Tuning a nanobody against a DUF4242 domain

A helical glutamate sits at the heart of this site, where the starting nanobody meets it with a hydrogen-bonding tyrosine and a tryptophan packed alongside. It belongs to the target, a DUF4242 domain-containing protein from Rhodobacterales. Every structure and binding effect here is computed, not measured.

Target sequence: MKHWLAIHTYSNNETKREWQSPPESGPSTDEEFIRIGTFKNAKCLQQWMGTEDFFFCHWKAETEDDIYQALKELGSDMTLQTVVYESHRFVSAYKLTGEEIAYPPFKPLSE

Starting nanobody: EVQLVESGGGLVQAGGSLRLSCVASGIIISLYVMAWYRQPPGNERDWVATINGKRTRYADSVKGRFTVSRDNAKNTLYLQMNSLEPEDTATYYCWDYNRRIWGQGTLVTVSS

Backbone model:
């Protein structure tokens, strides 16, 4: 399983408001949120949401298509435009393993 | 305790229709992301349709033929299945994403 950074951009003001407001049932706990983001081939591990027109999610999945399928199954692809980037190095103070850090393959700077 | 009970399955000829029901106890389904999955004989469980708030989403194989909805007064999730094909033969399960519970399933058999 690989790590991915997803950038989710709201489709419009209506969808931004919906994402940034609690549902009628009230806000989910972090446990409930993570359970909703868990699929056969993809799992949302973290979310970073601020006040901008976008937010970030950290996904674990084999391929980017596994993430797009998860978003489709939730119906989130109707409210978000999503781009994902593979993250070769994952280091978190919340999950220290003692393993050596990974190094991505070198790519020269784009011109 | 929290339970989901599916019903409405049965034998139907190709081209026919069925409506499946999933009655929830111990939860209010309007509060959660709910879905239908199906397991064809000898195969893995596949996603069919999701209802998330007022939005619905469908697998490509059922889009335009199946409709998911809910009735909050009856605390019931529905799957209306039209233009059924033999490939739709499966056990259909109701799924609660939040609590990660399945119902026991209801068998749909579509004969040619």
């Amino acid at each position: 399983m690989k790590h991915w950074l997803a950038i989710h951009t709201y489709s419009n003001n209506e969808t931004k408001r919906e994402w940034q407001s609690p549902p009628e049932s009230g806000p989910s706990t972090d446990e409930e949120f993570i359970r909703i983001g868990t699929f056969k081939n993809a799992k949302c591990l973290q979310q970073w949401m601020g006040t901008e027109d976008f937010f970030f999610c950290h996904w674990k999945a084999e391929t980017e298509d596994d993430i797009y399928q998860a978003l489709k199954e939730l119906g989130s692809d109707m409210t978000l435009q999503t781009v994902v980037y593979e993250s070769h190095r994952f280091v978190s103070a919340y999950k220290l393993t003692g393993e050596e850090i990974a190094y991505p393959p070198f790519k020269p700077l784009s011109e | 305790e929290v339970q989901l009970v599916e019903s409405g399955g049965g034998l139907v000829q190709a081209g026919g229709s069925l409506r499946l029901s999933c009655v929830a106890s111990g939860i209010i389904i309007s509060l959660y992301v709910m879905a239908w999955y199906r397991q064809p004989p000898g195969n893995e469980r596949d996603w069919v349709a999701t209802i998330n708030g007022k939005r619905t989403r469908y697998a490509d194989s059922v889009k335009g033929r199946f409709t998911v909805s809910r009735d909050n007064a009856k605390n019931t999730l529905y799957l209306q299945m039209n233009s059924l094909e033999p490939e739709d033969t499966a056990t259909y399960y109701c799924w609660d994403y939040n609590r990660r519970i399945w119902g026991q399933g209801t068998l749909v058999t579509v004969s040619s």

Numbering is sequential along each chain, not by an antibody scheme. Each candidate is built on and compared with the current lead, initially the starting nanobody. Replaced residues are always the binder's.

1. Q: What does Arg55→Tyr/Tyr97→Asn do? Arg55 in CDR2 salt-bridges target Glu18 and touches Thr79; Tyr97 in CDR3 rests on target Ile36 and Phe39. A: Computed binding hardly moves, and the lead stays. Tyr55 lies against target Met78 and Thr79, while Asn97 only grazes the surface. New packing may offset the losses, but the replacements cannot be judged separately.

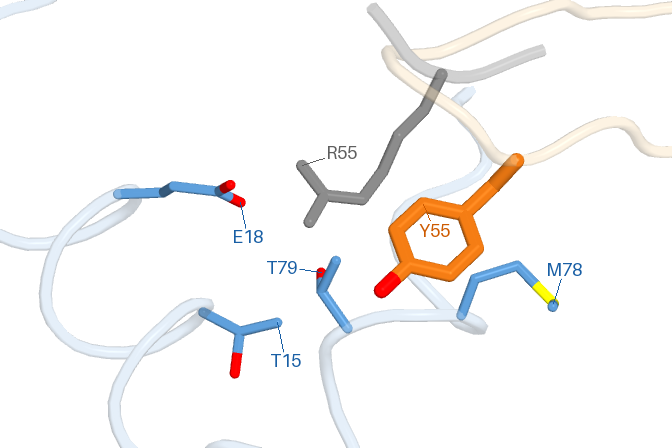
Arg55→Tyr near target Glu18, Met78 and Thr79, with the old side chain gray, the new one orange and target residues blue. Each close-up shows one of several predicted models, with close polar atoms joined by dashes; a bond that most other predictions lack is treated as absent in the text.

2. Q: What about Ser30→Lys, at a CDR1 position with no lasting target contact? A: The predicted effect is positive, making this the current lead. Lys30 forms a salt bridge with target Glu24, and neighbouring Leu31 gains a backbone hydrogen bond to target Gly26. Either the charge pair or a resettled loop could be responsible.

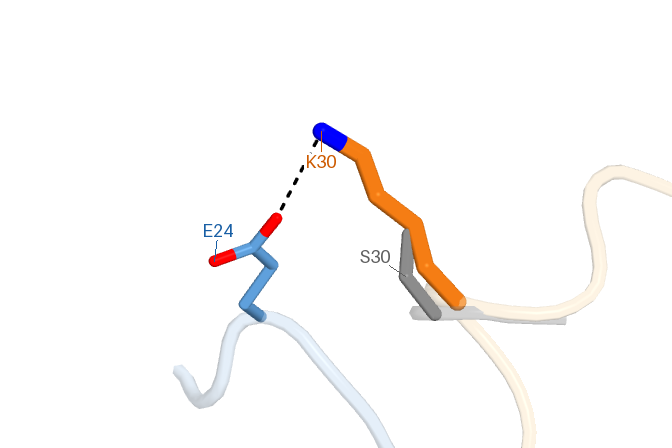
Ser30→Lys with target Glu24.

3. Q: How does Tyr97→Phe fare? The tyrosine now touches target Ile36, Phe39 and Leu74 and hydrogen-bonds to Glu73. A: Computed binding goes up, and Phe97 is carried forward. The ring keeps its hydrophobic partners without the hydrogen bond, suggesting that this greasy patch has little use for a hydroxyl.

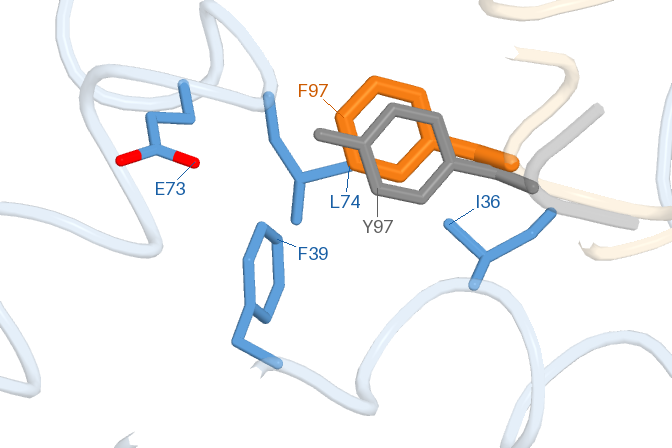
Tyr97→Phe with target Ile36, Phe39, Glu73 and Leu74.

4. Q: What follows from Arg57→Tyr in CDR2? The arginine salt-bridges target Asp77 and lies along Gly75, Met78 and the like-charged Lys72. A: It is predicted to be harmful and is dropped. Tyr57 retains only Gly75 and Met78. Losing the salt bridge probably outweighs any relief from repulsion.

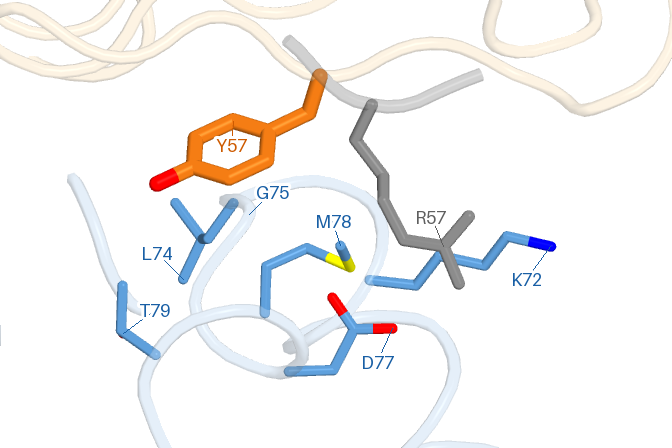
Arg57→Tyr with target Lys72, Gly75, Asp77 and Met78.

5. Q: And Lys30→Thr? In the current lead's model, the lysine merely brushes target Glu24 and Ser25. A: The replacement is predicted to be harmless but brings no gain, so Lys30 stays. Thr30 sits against Ser25. A positive charge seems optional here, which weakens the salt bridge explanation for the earlier gain.

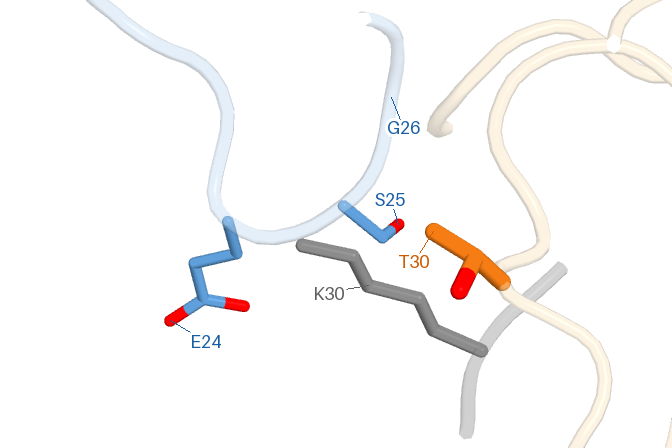
Lys30→Thr with target Glu24, Ser25 and Gly26.

6. Q: What happens with Arg100→Tyr in CDR3, where the arginine touches target Arg35 and Thr38 and hydrogen-bonds to their backbones? A: Computed binding goes down sharply, and the lead holds. Tyr100 still touches Arg35, but those hydrogen bonds vanish, as does binder Asn98's backbone bond to Arg35. A rigid ring probably cannot place a donor where the flexible arginine does.

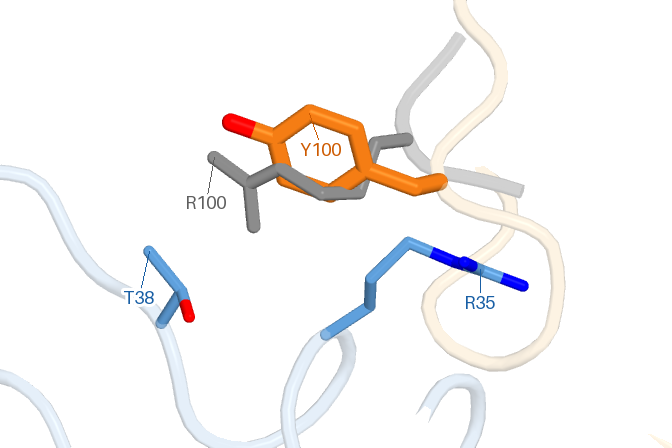
Arg100→Tyr with target Arg35 and Thr38.

7. Q: What does Arg57→Val/Phe97→Met do to a design that pairs Arg57 with target Asp77 and sets Phe97 on Ile36, Phe39 and Leu74? A: The predicted effect is strongly negative, and neither is kept. Val57 reaches only Gly75 and Met78, and Met97 only Phe39. The lost salt bridge and thinner packing could both contribute.

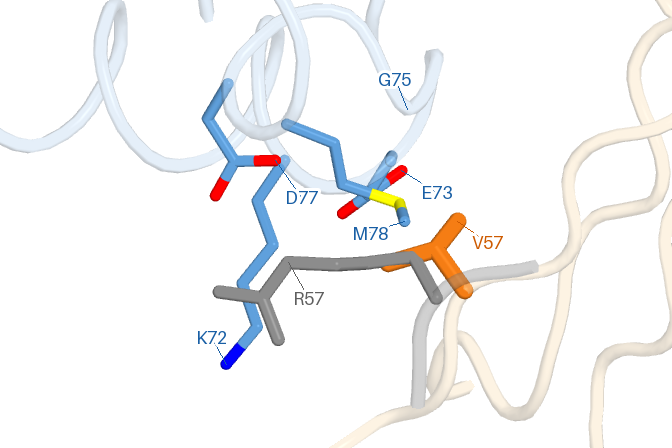
Arg57→Val with target Lys72, Gly75, Asp77 and Met78.

8. Q: How about Arg57→Ile alone, again replacing the partner of target Asp77? A: This is predicted to be very harmful, so Arg57 remains. Ile57 preserves the packing on target Lys72, Gly75 and Met78 but cannot form a salt bridge. That points to the charge pair as arginine's main contribution.

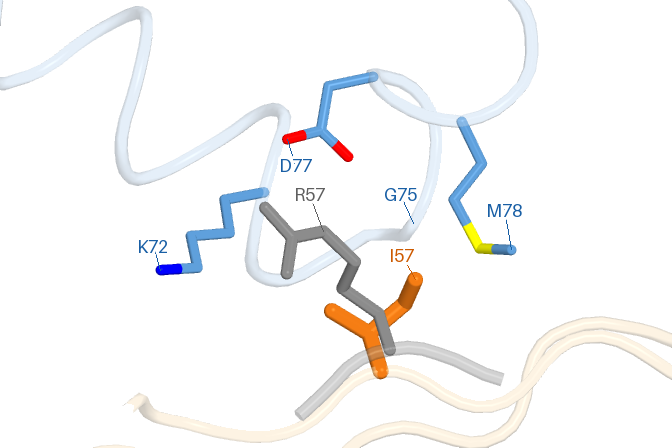
Arg57→Ile with target Lys72, Gly75, Asp77 and Met78.

9. Q: What comes of Arg100→Gln, at the residue bonded to the backbone of target Arg35 and Thr38? A: Computed binding is essentially level, and the lead is unchanged. Glutamine's amide maintains the hydrogen bonds to both. The position apparently needs a donor with enough reach, charged or not.

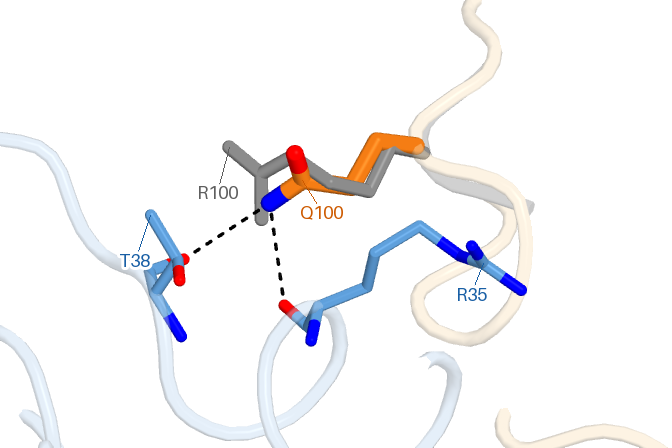
Arg100→Gln with target Arg35 and Thr38.

10. Q: What about Arg55→Met? Here the arginine pairs with target Glu18 and rests on Met78 and Thr79. A: Computed binding falls steeply, and the candidate is set aside. Met55 touches Gly75 and Met78, giving up both Glu18 and Thr79. That combined loss may be the cause, since the earlier Tyr55 also lacked the salt bridge but held Thr79.

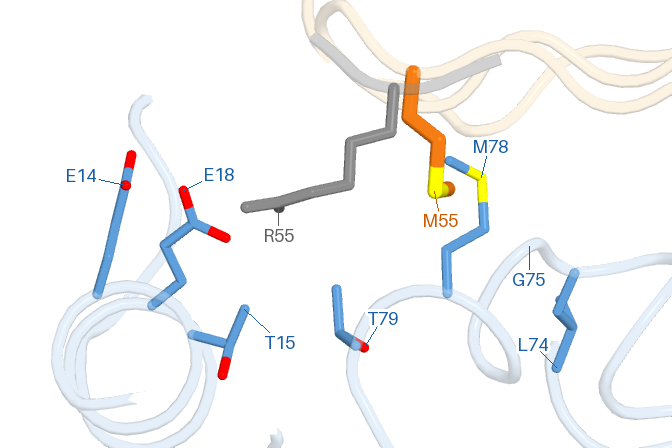
Arg55→Met with target Glu18, Gly75, Met78 and Thr79.

11. Q: How does Arg55→Lys play at the same spot beside target Glu18, Met78 and Thr79? A: The predicted effect is negative, though milder than methionine's, and Arg55 stays. Lysine keeps the salt bridge and Thr79 but loses Met78. Charge alone seems insufficient; a broad, flat group, as in arginine or tyrosine, may cover this surface better.

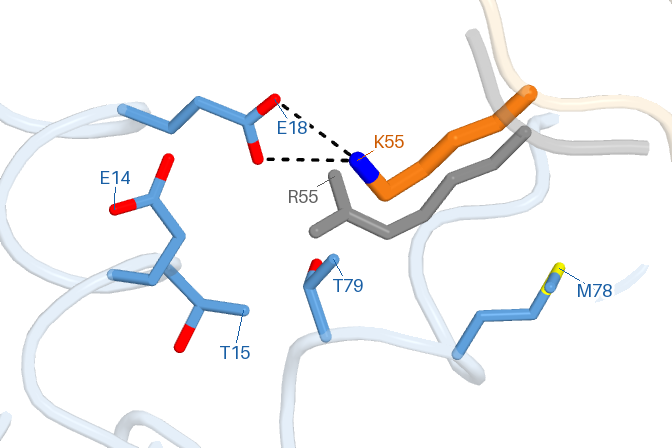
Arg55→Lys with target Glu18, Met78 and Thr79.

12. Q: What does Tyr32→Phe do in CDR1, where the ring lies along target loop residues Pro23, Ser25, Gly26 and Pro27? A: It is predicted to be very harmful and is discarded. The model no longer places the binder with confidence, so there are no new contacts to interpret. The hydroxyl seems to matter, but the tyrosine's contacts do not show why.

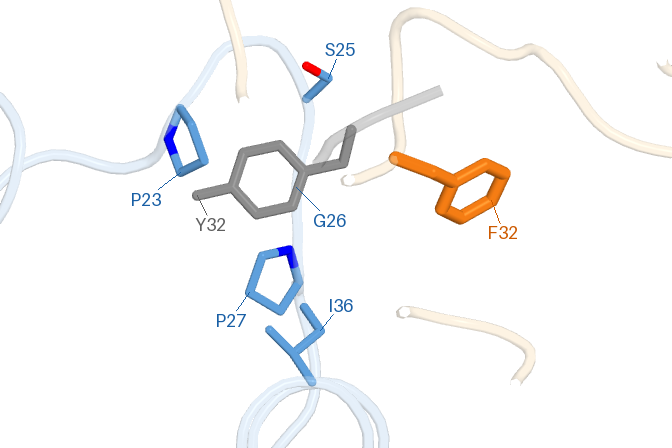
Tyr32→Phe with target Pro23, Ser25, Gly26 and Pro27.

13. Q: And Thr56→Lys/Asn98→Val? Thr56 in CDR2 skims target Met78; Asn98 in CDR3 touches target Glu32 and Ile36 and bonds to Arg35 through its backbone. A: The pair is predicted to be helpful and becomes the current lead. Both positions keep the same contacts, leaving the gain unexplained. Valine may suit Ile36, or lysine this acidic target, but neither can be credited alone.

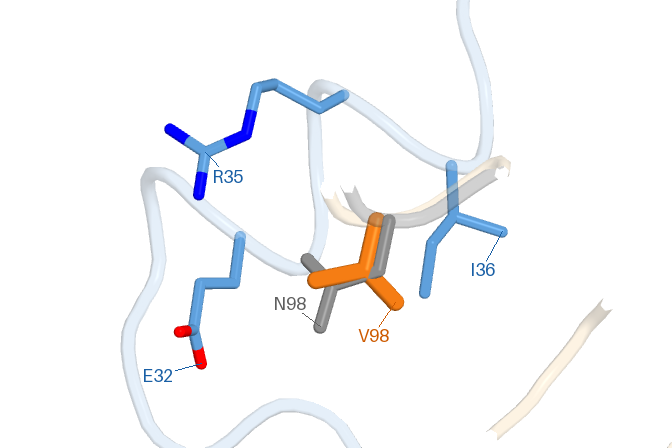
Asn98→Val with target Glu32, Arg35 and Ile36.

14. Q: What follows from Leu31→Gln/Asn52→Phe? Leu31 in CDR1 makes a backbone hydrogen bond to target Ser25, and Asn52 in CDR2 bonds to the backbone of target Leu74. A: Computed binding drops a long way, and neither is adopted. Gln31 scarcely reaches Ser25, Phe52 leans on Ser76, and binder Tyr32 loses some packing. Both hydrogen bonds disappear, and either loss could matter.

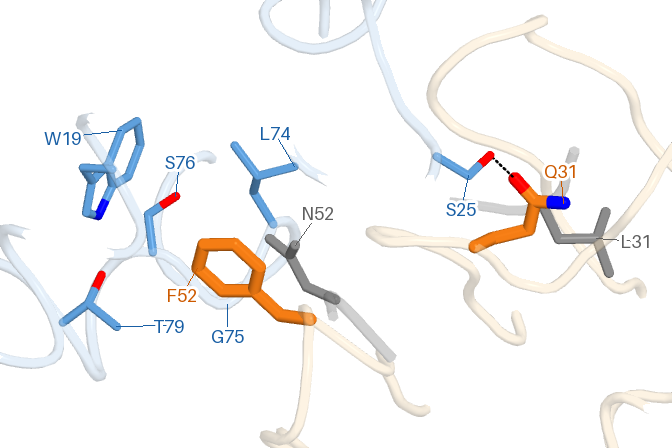
Leu31→Gln/Asn52→Phe with target Ser25, Leu74 and Ser76.

15. Q: How does Arg100→Thr fare at the backbone contact with target Arg35 and Thr38? A: The predicted effect is heavily negative, so Arg100 stays. Thr100 touches Arg35 without hydrogen-bonding, and binder Val98 loses its backbone bond too. Threonine is polar but probably too short to do what glutamine does.

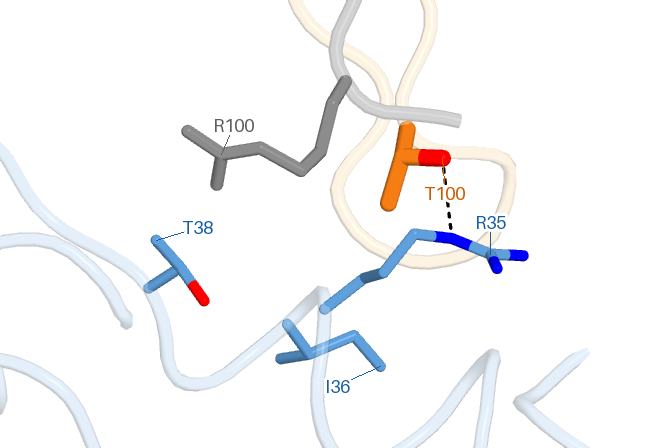
Arg100→Thr with target Arg35, Ile36 and Thr38.

16. Q: What about Val33→Gln/Arg100→Tyr? Val33 in CDR1 lightly touches target Leu74, while Arg100 holds the Arg35 and Thr38 backbones. A: Computed binding goes far down, and the lead stands. Gln33 gains a hydrogen bond to Leu74's backbone, but Tyr100 again forfeits arginine's bonds. Tyr100's earlier showing makes it the likely cause, leaving Gln33's own effect unknown.

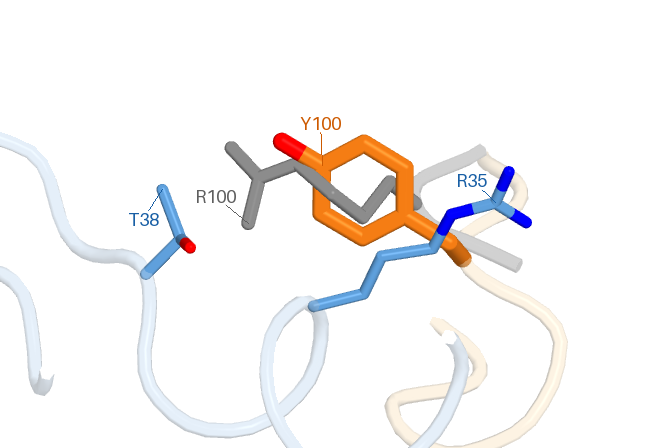
Arg100→Tyr with target Arg35 and Thr38.

17. Q: What does Tyr58→Trp do at a CDR2 position that just grazes target Lys72? A: The predicted effect is neutral, and Tyr58 is retained. Tryptophan makes the same faint contact, presumably because the position is too peripheral for a larger ring to matter.

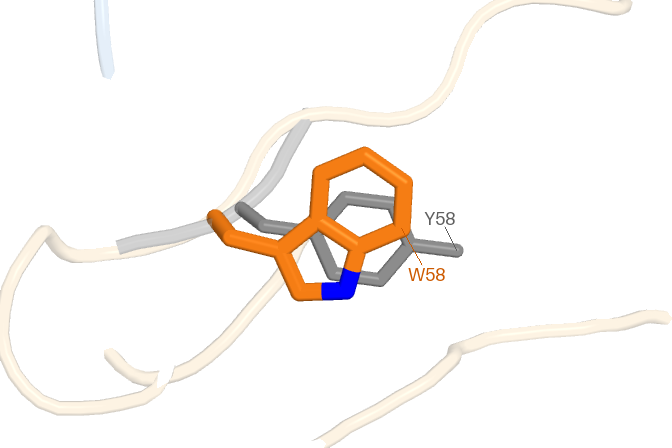
Tyr58→Trp, with no target residue near enough to draw.

18. Q: What happens with Phe97→Met by itself, on the patch formed by target Ile36, Phe39 and Leu74? A: It is predicted to do major harm, and Phe97 remains. Methionine brushes all of them but settles against none. Being hydrophobic seems insufficient without the ring's snug fit.

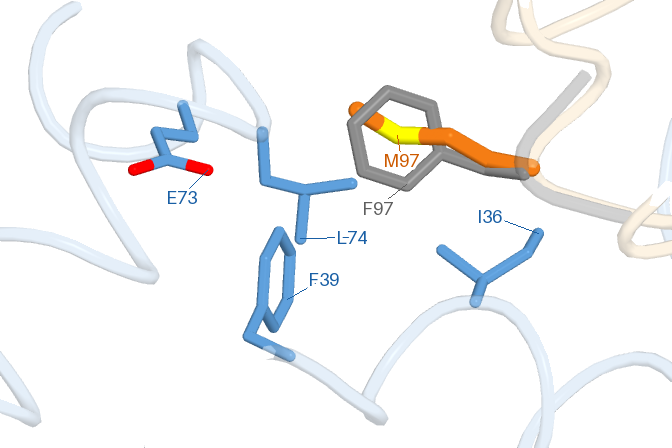
Phe97→Met with target Ile36, Phe39, Glu73 and Leu74.

19. Q: How about Val98→Asp, where valine touches target Glu32 and Ile36 and its backbone bonds to Arg35? A: Computed binding goes down, so Val98 stays. Asp98 keeps the backbone bond and adds a salt bridge to Arg35, but sits near negatively charged Glu32. Repulsion, plus a charge against hydrophobic Ile36, probably outweighs the new pair.

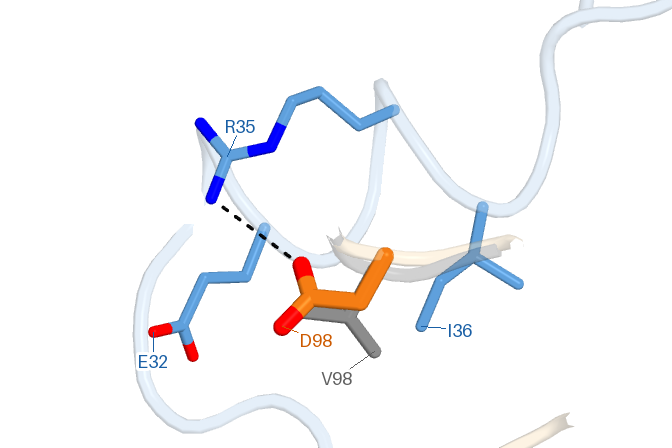
Val98→Asp with target Glu32, Arg35 and Ile36.

The best design overall is candidate 13, carrying Ser30→Lys/Thr56→Lys/Tyr97→Phe/Asn98→Val. Its modelled interface is confident, and its predicted binding is far better than the starting nanobody's.

Final sequence: EVQLVESGGGLVQAGGSLRLSCVASGIIIKLYVMAWYRQPPGNERDWVATINGKRKRYADSVKGRFTVSRDNAKNTLYLQMNSLEPEDTATYYCWDFVRRIWGQGTLVTVSS

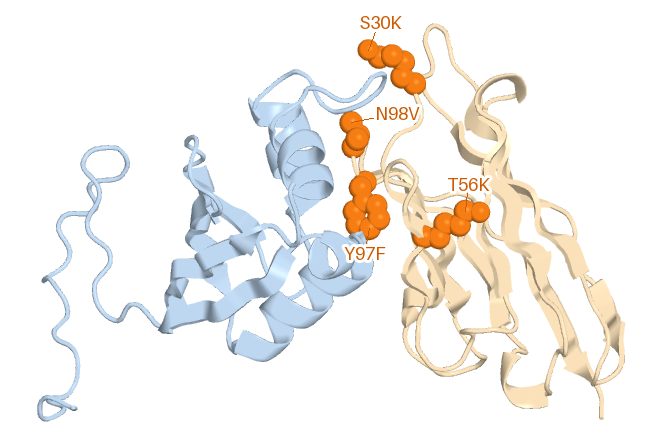
The final complex, with the target pale blue, the binder pale orange and side chains that differ from the start as orange spheres.

What does this target want? The predictions favor phenylalanine at binder position 97, against target Ile36, Phe39 and Leu74, and tyrosine at 32, along the target's proline-bearing loop. They favor arginine at 57 for target Asp77, and at 55, where it combines pairing with Glu18 and packing on Met78 and Thr79. Position 100 needs a long donor, arginine or glutamine, for the backbone of target Arg35 and Thr38. Position 98 does well uncharged, while 30 and 58 show some freedom.

Binder Tyr37, Trp47 and Thr50 surround target Glu73, and framework Glu44 and Asp60 pair with target Lys40 and Lys72. These contacts persist from start to finish, though their importance is untested.

The predictions argue against methionine at 97, phenylalanine at 32, methionine or lysine at 55, uncharged replacements at 57, tyrosine or threonine at 100, aspartate at 98, and giving up the hydrogen bonds at 31 and 52 together.